# Minibinder design against a SIR2 family protein

The binder covered a largely hydrophobic surface on a SIR2 family protein from Gammaproteobacteria, comprising an exposed strand edge and the helices around it. All structures and binding changes described here were predicted computationally, not observed in experiments.

Target sequence, possibly one domain of the protein: MIEELAKFLEQGTGNADLVRAEARKGDLLQAASYGFDQLTKQQIGEFIRETCRYGRARPQEIHRKIVSLGPRCFITTNYDNLIEQSLREWQPDRFYRPPITNRQLTETAEIVHARAIDFIFKPHGDAADSESIILTREQYRRLLPQVKTKQH

Starting binder, 73 residues: QSPEEIREDFLKILDKSKYADSENVEKFKEYLKNGAIVVTEKTLDKKMEKIKEKKAKDPEGGILQVPLPGPFN

Predicted structure:
């Protein structure tokens, strides 16, 4: 992943030198930080989509088996849409809303209250929604206080 | 972030909402606490029969956590 990030920076106006230098030292967290700190949310979304082969990637046998078990709700930290594709292909009689990310947390209890529990929860975000993407645990924790504050 | 932590965060969101006392919300919270099954690439085949048995007993329920391999996992 880090060399892919370095290459992505070079294709734009970014600087990959510090990213590769930290990777050579084995500090992959610092290398990722140097790389992602140079990118906008939109560019991070582009990088995530490219790395996941979004739109080109197709479900595998494991995805088929999982959706065929027939659960109402899925929880995944993956950014791709392979579960969503699998549901459309192998569970066509079940309507699933767009995935629920951190951008819909305040709506979640209303959805569950209404018994609309056919959904996919993606706590680290969705590759198609650059604003929803969470790369670090610290970013995730900052969102939880914001949700709680809005509930006052 | 572990599967347990994700479920705990979800429980907190439900508990702090204006729907915290809803029957449907309480039932879903029970699925999060006791009924969620974590499925990995390594454990899927072993767990398939257990999941099918739970589905037969409660066709309206079921939560799967699916921490699948990917370029970021």

The binder's first two helices lay over the target region around Val112 and Phe119, and its third helix over target Ile62 to Leu69. Its second strand paired with target Cys73 to Ile75, and its tail reached target Phe47 and Tyr79. Each round applied several replacements to the parent, the best design up to that point.

## Round 1: E41N/P67Q/G70T

This variant came out ahead in the prediction and became the parent. Thr70, in the binder's tail, packed against target Asn78, where glycine had made no steady contact. Loop residue Asn41 only grazed target Ile62, which glutamate had packed against, and strand position 67 remained unengaged. The threonine may explain the gain, but it was not tested alone.

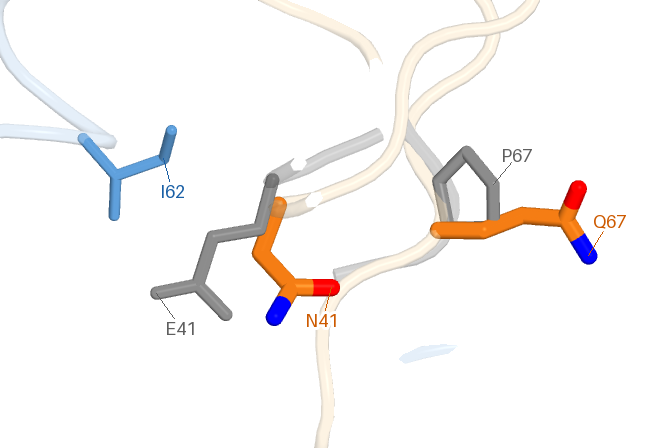
E41N/P67Q near target Ile62, with old side chains in gray, new ones in orange and target residues in blue. In every panel, a dashed line is a polar contact in that particular model; only those that persist from model to model count as bonds in the text.

## Round 2: D9N/F28L/L44F/L64Q

The modelled interaction got much weaker, and the parent was kept. No reliable pose emerged, leaving only the old contacts as clues. Binder Asp9 had paired with target Arg141, while binder Phe28, Leu44 and Leu64 had all rested on hydrophobic patches. Polar glutamine at strand position 64 was probably a poor match for target Pro71 and Phe74.

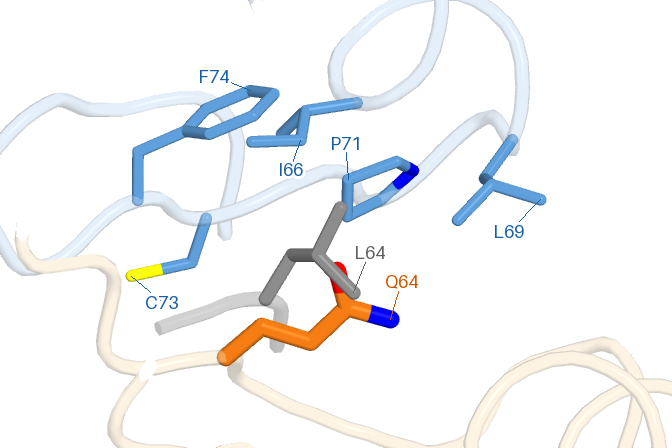
L64Q with target Ile66, Leu69, Pro71, Cys73 and Phe74.

## Round 3: Y19L/F28R/N73D

Predicted binding was far weaker. In the binder's second helix, Arg28 hydrogen-bonded to the target backbone but gave up phenylalanine's packing on target Cys73 and Val112. Loop residue Leu19 lost target Ala109 and His113, terminal Asp73 approached the like charge of target Glu4, and the pose shifted. The new polar contacts apparently could not make up for the lost packing.

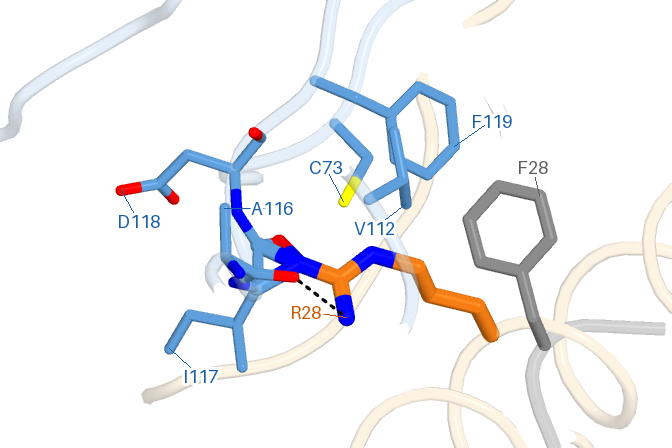
F28R with target Cys73, Val112, Ala116, Ile117 and Phe119.

## Round 4: Q1K/V25A/E60K/Q65F

These replacements came out far behind in the prediction. At the binder's N-terminus, Lys1 lost glutamine's hydrogen bond to target His124, and Ala25 in the second helix barely reached target Val112. Reversing the charge at loop position 60 removed a salt bridge to target Arg115, plausibly a cost on this basic patch. Binder Phe65 packed on target Ile75 as glutamine had.

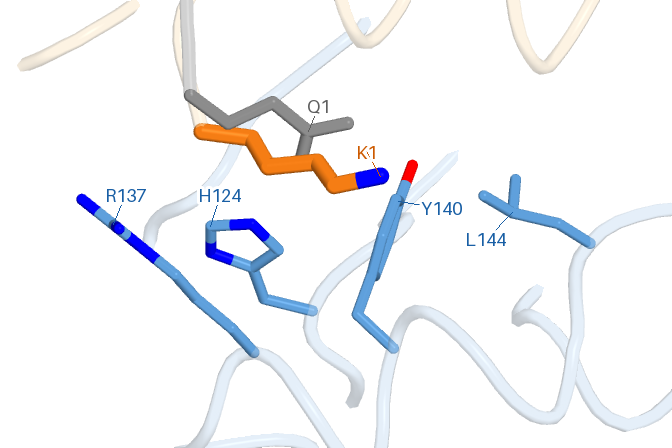
Q1K with target His124, Arg137, Tyr140 and Leu144.

## Round 5: Q1F/K16L/S22D/E60Y

The result was a much weaker modelled interaction. Binder Tyr60 rested on target Ile117 in place of glutamate's bonds to target Arg72 and Arg115, and binder Phe1 could not hydrogen-bond to target His124. Binder Asp22 preserved serine's bond to target His113, while Leu16 in the first helix reached target Lys148. Trading polar bonds for peripheral packing seemed unfavorable here.

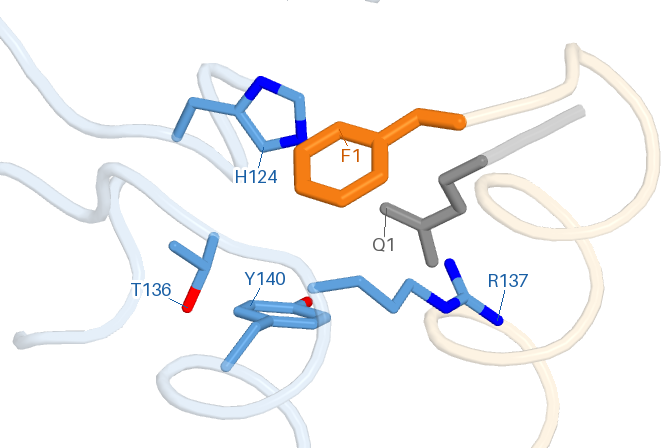
Q1F with target His124, Thr136, Arg137 and Tyr140.

## Round 6: K18T/L64F/Q65W

Binding was predicted to be far weaker. In the binder's strand, Phe64 kept leucine's contacts and added target Ile66 and Leu69, while Trp65 stayed on target Ile75. Loop position 18 made no steady contact either way. Some packing by binder Asp9 and Lys52 disappeared, but the contacts did not clearly explain so large a drop.

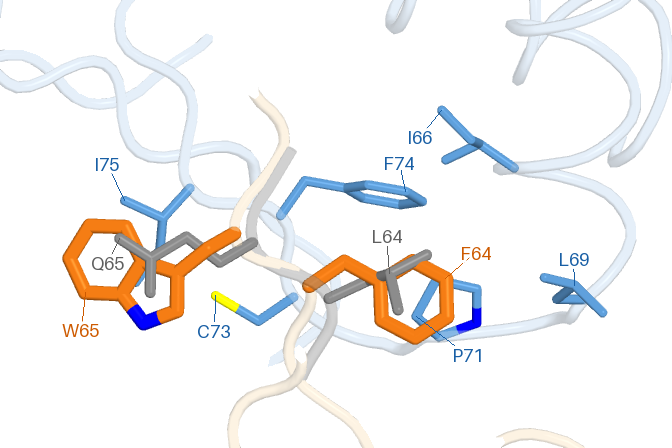
L64F/Q65W with target Ile66, Leu69, Pro71, Phe74 and Ile75.

## Round 7: E5D/L14I/K55Y/L64V

Predicted binding was about unchanged, and the parent stayed. Binder Val64 preserved the strand pairing and the packing on target Pro71 and Phe74. In the first helix, the shorter Asp5 lost the salt bridge to target Arg137, and Ile14 left target Ala109. Tyr55, in the third helix, exchanged a hydrogen bond to target Gly70 for packing on target Pro71. The losses were either minor or offset.

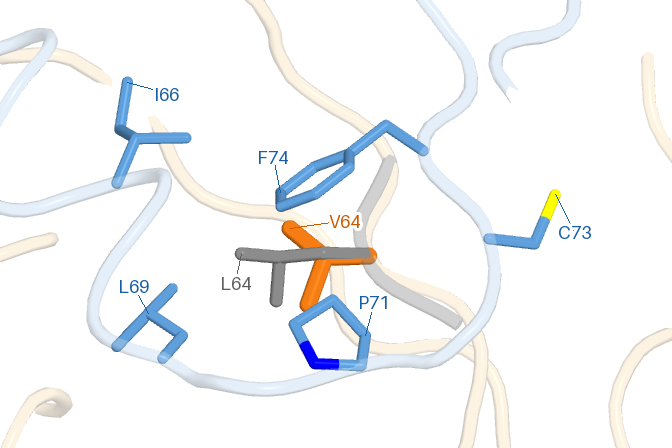
L64V with target Ile66, Leu69, Pro71, Cys73 and Phe74.

## Round 8: F10Y/K16I/Y19K/V39I

This combination fell far behind in the prediction. In the binder's first helix, Tyr10 kept target Phe121 but lost Thr108 and Phe119, perhaps because a hydroxyl suited that hydrophobic site poorly. Binder Lys19 made none of tyrosine's contacts around target His113. Binder Ile16 and Ile39 gained packing on target Pro145 and Ile66, respectively, without rescuing the variant.

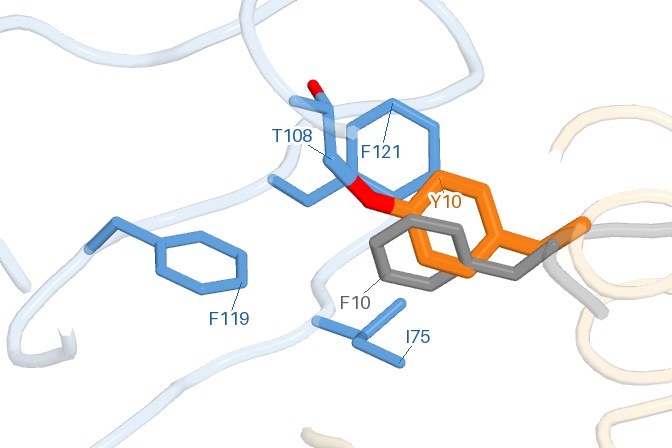
F10Y with target Ile75, Thr108, Phe119 and Phe121.

## Round 9: Q1S/T43N/G62L/P69K

The modelled interaction got stronger, and this variant became the parent. Leu62, just before the binder's second strand, packed on target Pro71 and retained glycine's backbone bond to target Arg72, though not to Cys73. Binder Ser1 lost the bond to target His124, and Asn43 and Lys69 made no steady contacts. Binder Phe10 and Leu14 also gained hydrophobic neighbors. Extra packing was a likely cause, though no replacement was isolated.

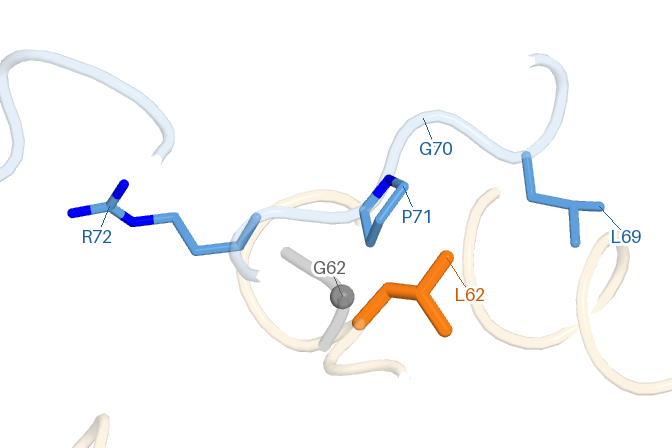
G62L with target Leu69, Gly70, Pro71 and Arg72.

## Round 10: L14R/K52H/K55I/F72H

Predicted binding weakened sharply, and the round 9 parent was retained. In the binder's tail, Phe72 had nestled among target Met1, Phe47, Ile48, Thr51 and Tyr79, whereas the more polar histidine only brushed target Arg53. Binder Arg14, His52 and Ile55, all helical, also barely met the target. The pose shifted, consistent with several anchors loosening together.

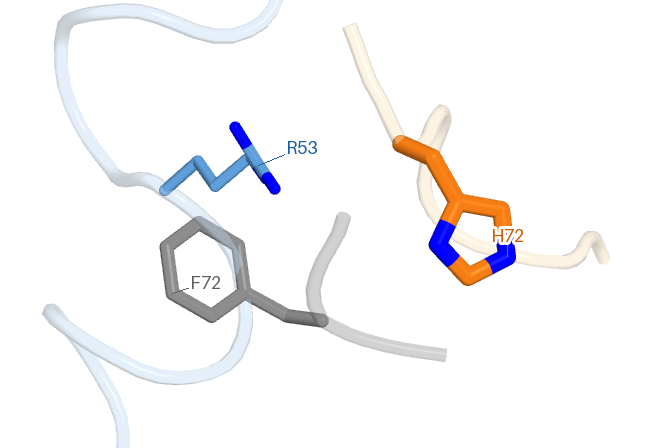
F72H near target Arg53, with the old binder laid onto the new pose.

## Round 11: N41Q/K55Y/L62M/Q67P

The prediction put this variant behind the parent. Binder Tyr55 lost lysine's hydrogen bond to target Gly70 and, unlike in round 7, found no steady packing. Binder Met62 kept leucine's contacts and added target Leu69, while Gln41 and Pro67 changed little at the interface. The lost bond may have mattered, although tyrosine had been tolerated in the earlier combination.

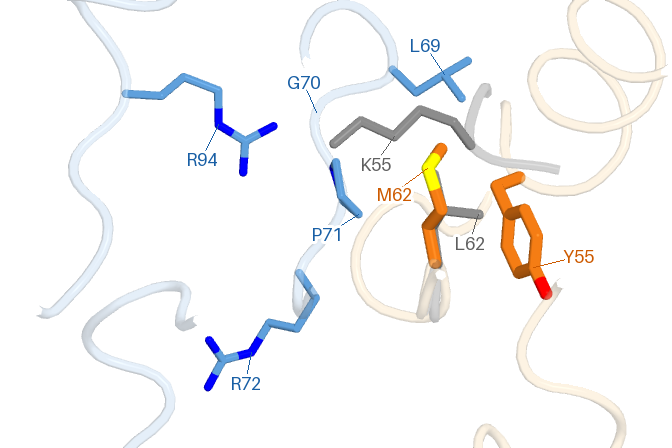
L62M/K55Y with target Leu69, Gly70, Pro71, Arg72 and Arg94.

## Round 12: F10Q/N41Q/Q67E/P71S

The modelled interaction became far weaker. Binder Gln10 held only target Phe121, giving up Ile75, Thr108 and Phe119, and Ser71 in the tail lost proline's contact with target Thr51. Binder Gln41 stayed on target Ile62. Binder Glu67 gained a hydrogen bond to target Thr77 and a salt bridge to Arg142, which apparently did not outweigh the lost packing.

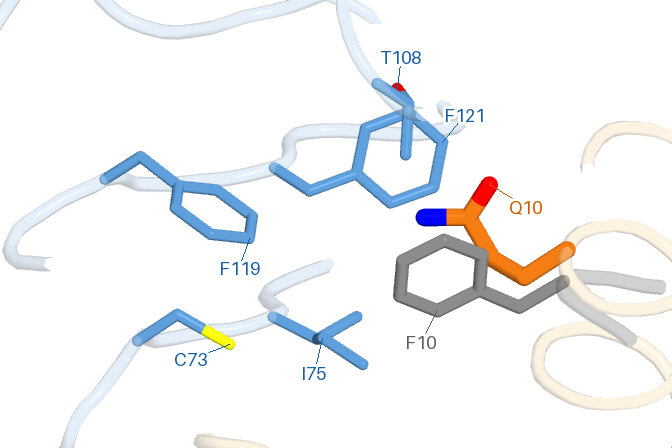
F10Q with target Cys73, Ile75, Thr108, Phe119 and Phe121.

## Round 13: I13V/Y19I/E60L

Predicted binding was weaker. Binder Ile19 touched the same target residues as tyrosine, but the smaller Val13 in the first helix lost target Leu144. Binder Leu60 contacted target Arg72 instead of pairing with Arg115. Binder Phe10 and Leu14 each lost a partner too, so several small losses may have added up.

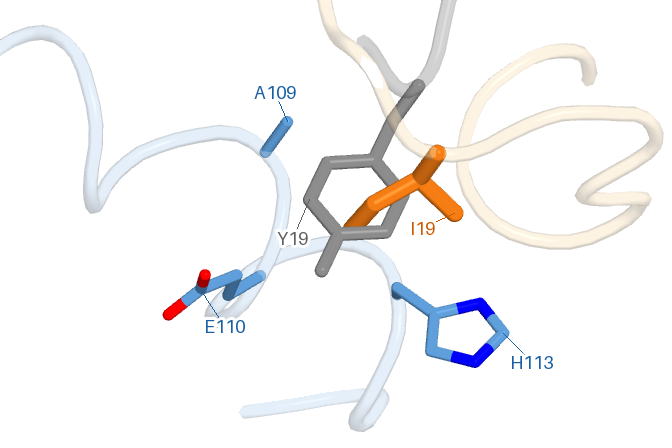
Y19I with target Ala109, Glu110 and His113.

## Round 14: S1H/Q65K/F72L/N73L

This set came out far behind in the prediction. Binder Leu72 reached only target Tyr79 in the pocket phenylalanine had occupied, suggesting that hydrophobicity without the ring was insufficient. Binder His1 gained packing on target His124, Lys65 remained on target Ile75, and Leu73 merely grazed target Thr51.

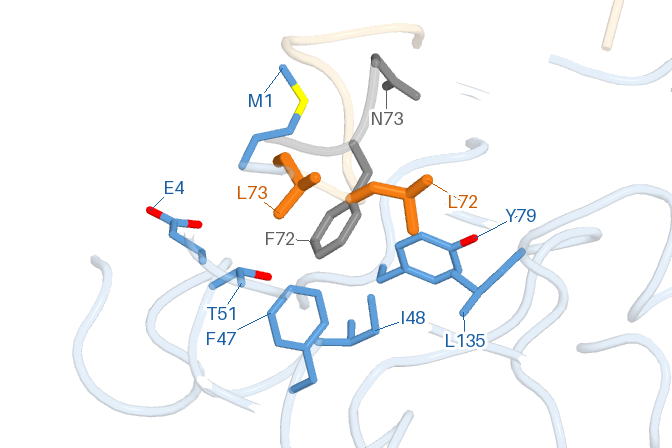
F72L/N73L with target Met1, Phe47, Ile48, Thr51 and Tyr79.

## Round 15: K18Y/S22P/F28I/P71Q

Much weaker binding was predicted. Binder Ile28 made none of phenylalanine's contacts with target Cys73, Val112 and Phe119. In the preceding loop, Pro22 lacked serine's hydroxyl for bonding to target His113, and Tyr18 found no partner. The pose shifted, with binder Gln71 on target Leu82 rather than Thr51. Losing the grip around the second helix probably contributed.

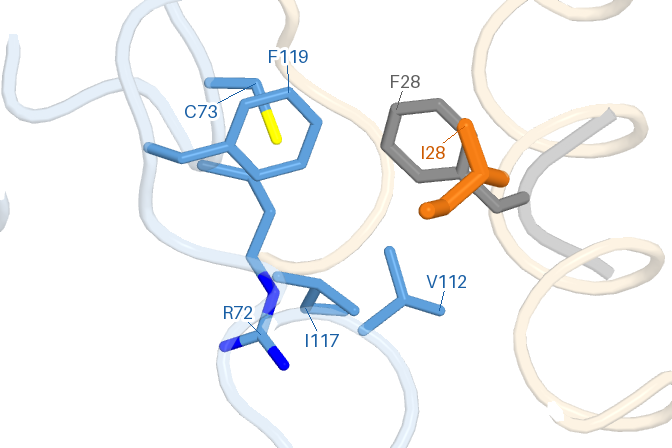
F28I with target Arg72, Cys73, Val112, Ile117 and Phe119.

## Round 16: F10L/I13L/F28L/M48D

The modelled interaction weakened greatly. Binder Leu10 kept only target Phe121, Leu28 only target Val112, and Leu13 only target Leu105. Leucine seemed too small to stand in for either ring. In the third helix, charged Asp48 lost methionine's packing on target Lys65 and Leu69, and the nearby salt bridge from binder Asp45 also disappeared.

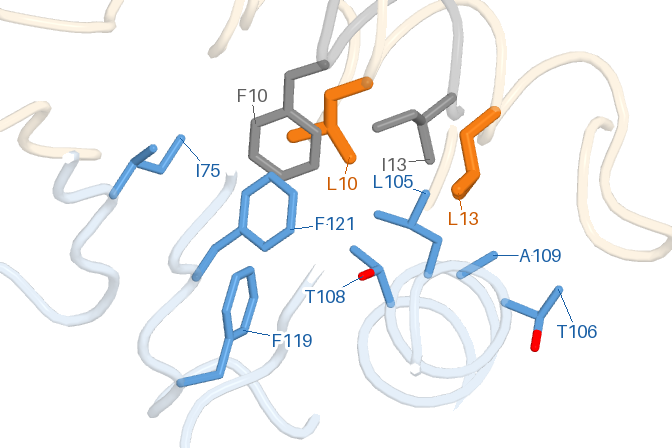
F10L/I13L with target Ile75, Leu105, Thr108, Phe119 and Phe121.

## Round 17: Y19L/A36L/M48R

This variant finished far behind in the prediction. Its pose was too uncertain to assign new contacts. Binder Tyr19 had covered target Ala109, Glu110 and His113, while loop residue Ala36 had made no steady contact. Arginine in place of binder Met48 may have been unwelcome beside target Lys65 and Leu69.

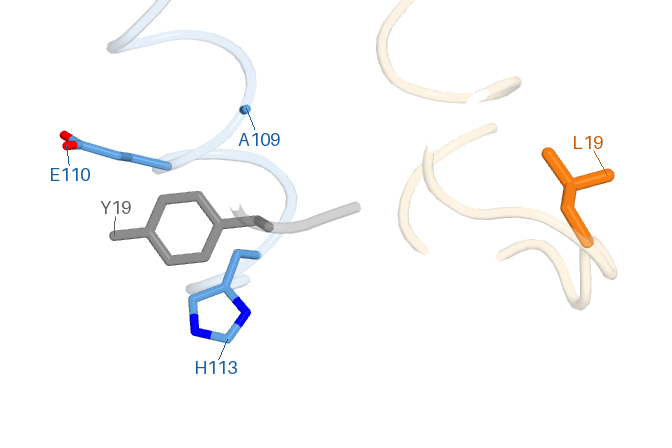
Y19L with target Ala109, Glu110 and His113, the variant laid onto the parent's pose.

## Round 18: D9F/L44V/L64Y/V66T

Predicted binding was much weaker. Binder Phe9 extended aspartate's packing to target Leu105, Phe121 and Leu143, but the smaller binder Val44 lost target Ile66. In the strand, Tyr64 traded target Leu69 for Ile66, and the more polar Thr66 lost target Phe74 while hydrogen-bonding to Thr76. A poorer fit in this hydrophobic groove could account for the decline.

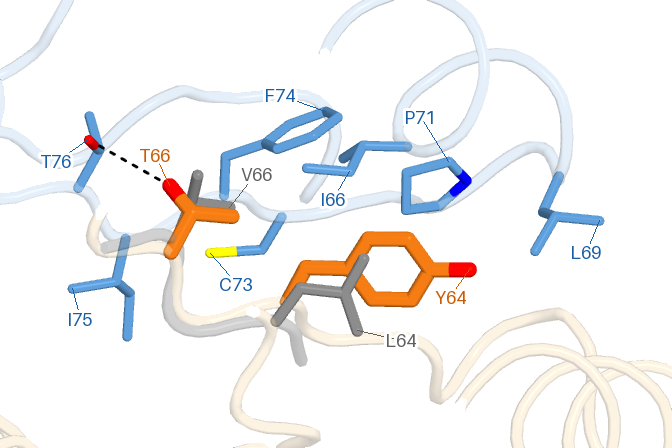
L64Y/V66T with target Ile66, Leu69, Pro71, Phe74 and Thr76.

## Round 19: S17T/E60R/L64M

The modelled interaction got weaker. Binder Arg60 could not keep glutamate's salt bridge to target Arg115. Binder Met64 maintained the strand pairing but exchanged target Leu69 and Phe74 for Ile66. Either change might have outweighed the firmer contact of loop residue Thr17 with target Ala109.

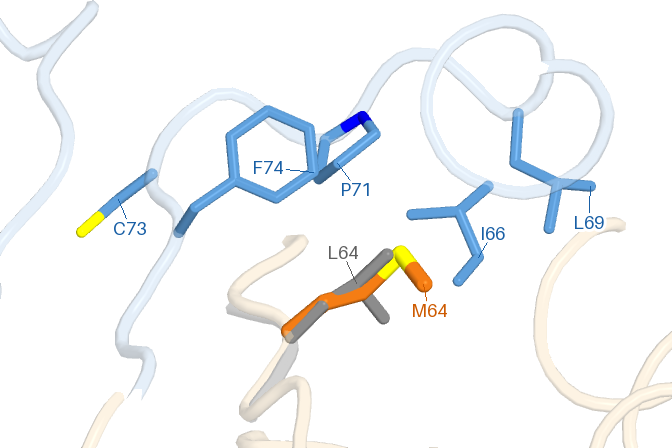
L64M with target Ile66, Leu69, Pro71, Cys73 and Phe74.

## The resulting design

The best design was the round 9 variant, carrying Q1S/E41N/T43N/G62L/P67Q/P69K/G70T. Its predicted binding was far stronger than that of the starting binder, and its interface was modelled with confidence.

Final sequence: SSPEEIREDFLKILDKSKYADSENVEKFKEYLKNGAIVVTNKNLDKKMEKIKEKKAKDPEGLILQVQLKTPFN

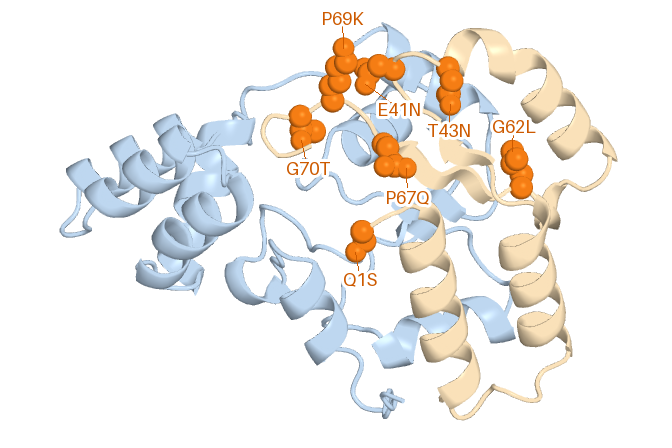
The final complex, with the target in pale blue, the binder in pale orange and side chains that differ from the start as orange spheres.

## What the predictions favored

The predictions favored phenylalanine at three binder positions: 10 against target Phe119 and Phe121, 28 against target Cys73 and Val112, and 72 in the pocket by target Phe47 and Tyr79. Every variant replacing one fell far behind, although other replacements always came with it.

Along the paired strand, they favored aliphatic side chains: leucine or valine at binder position 64, and valine at 66. Binder Leu44 and Met48 covered the adjoining target helix. Binder Leu62 and Thr70 added packing where glycines had been, each in a variant that came out ahead.

At the rim, the preferred designs kept binder Tyr19 and Ser22 on target His113, and acidic Glu60 near target Arg115. The changes to avoid, as modelled, were smaller or more polar residues at the phenylalanine sites, rings at binder position 64, charge at 48 and loss of the acid at 60. New peripheral contacts did not compensate for lost central packing.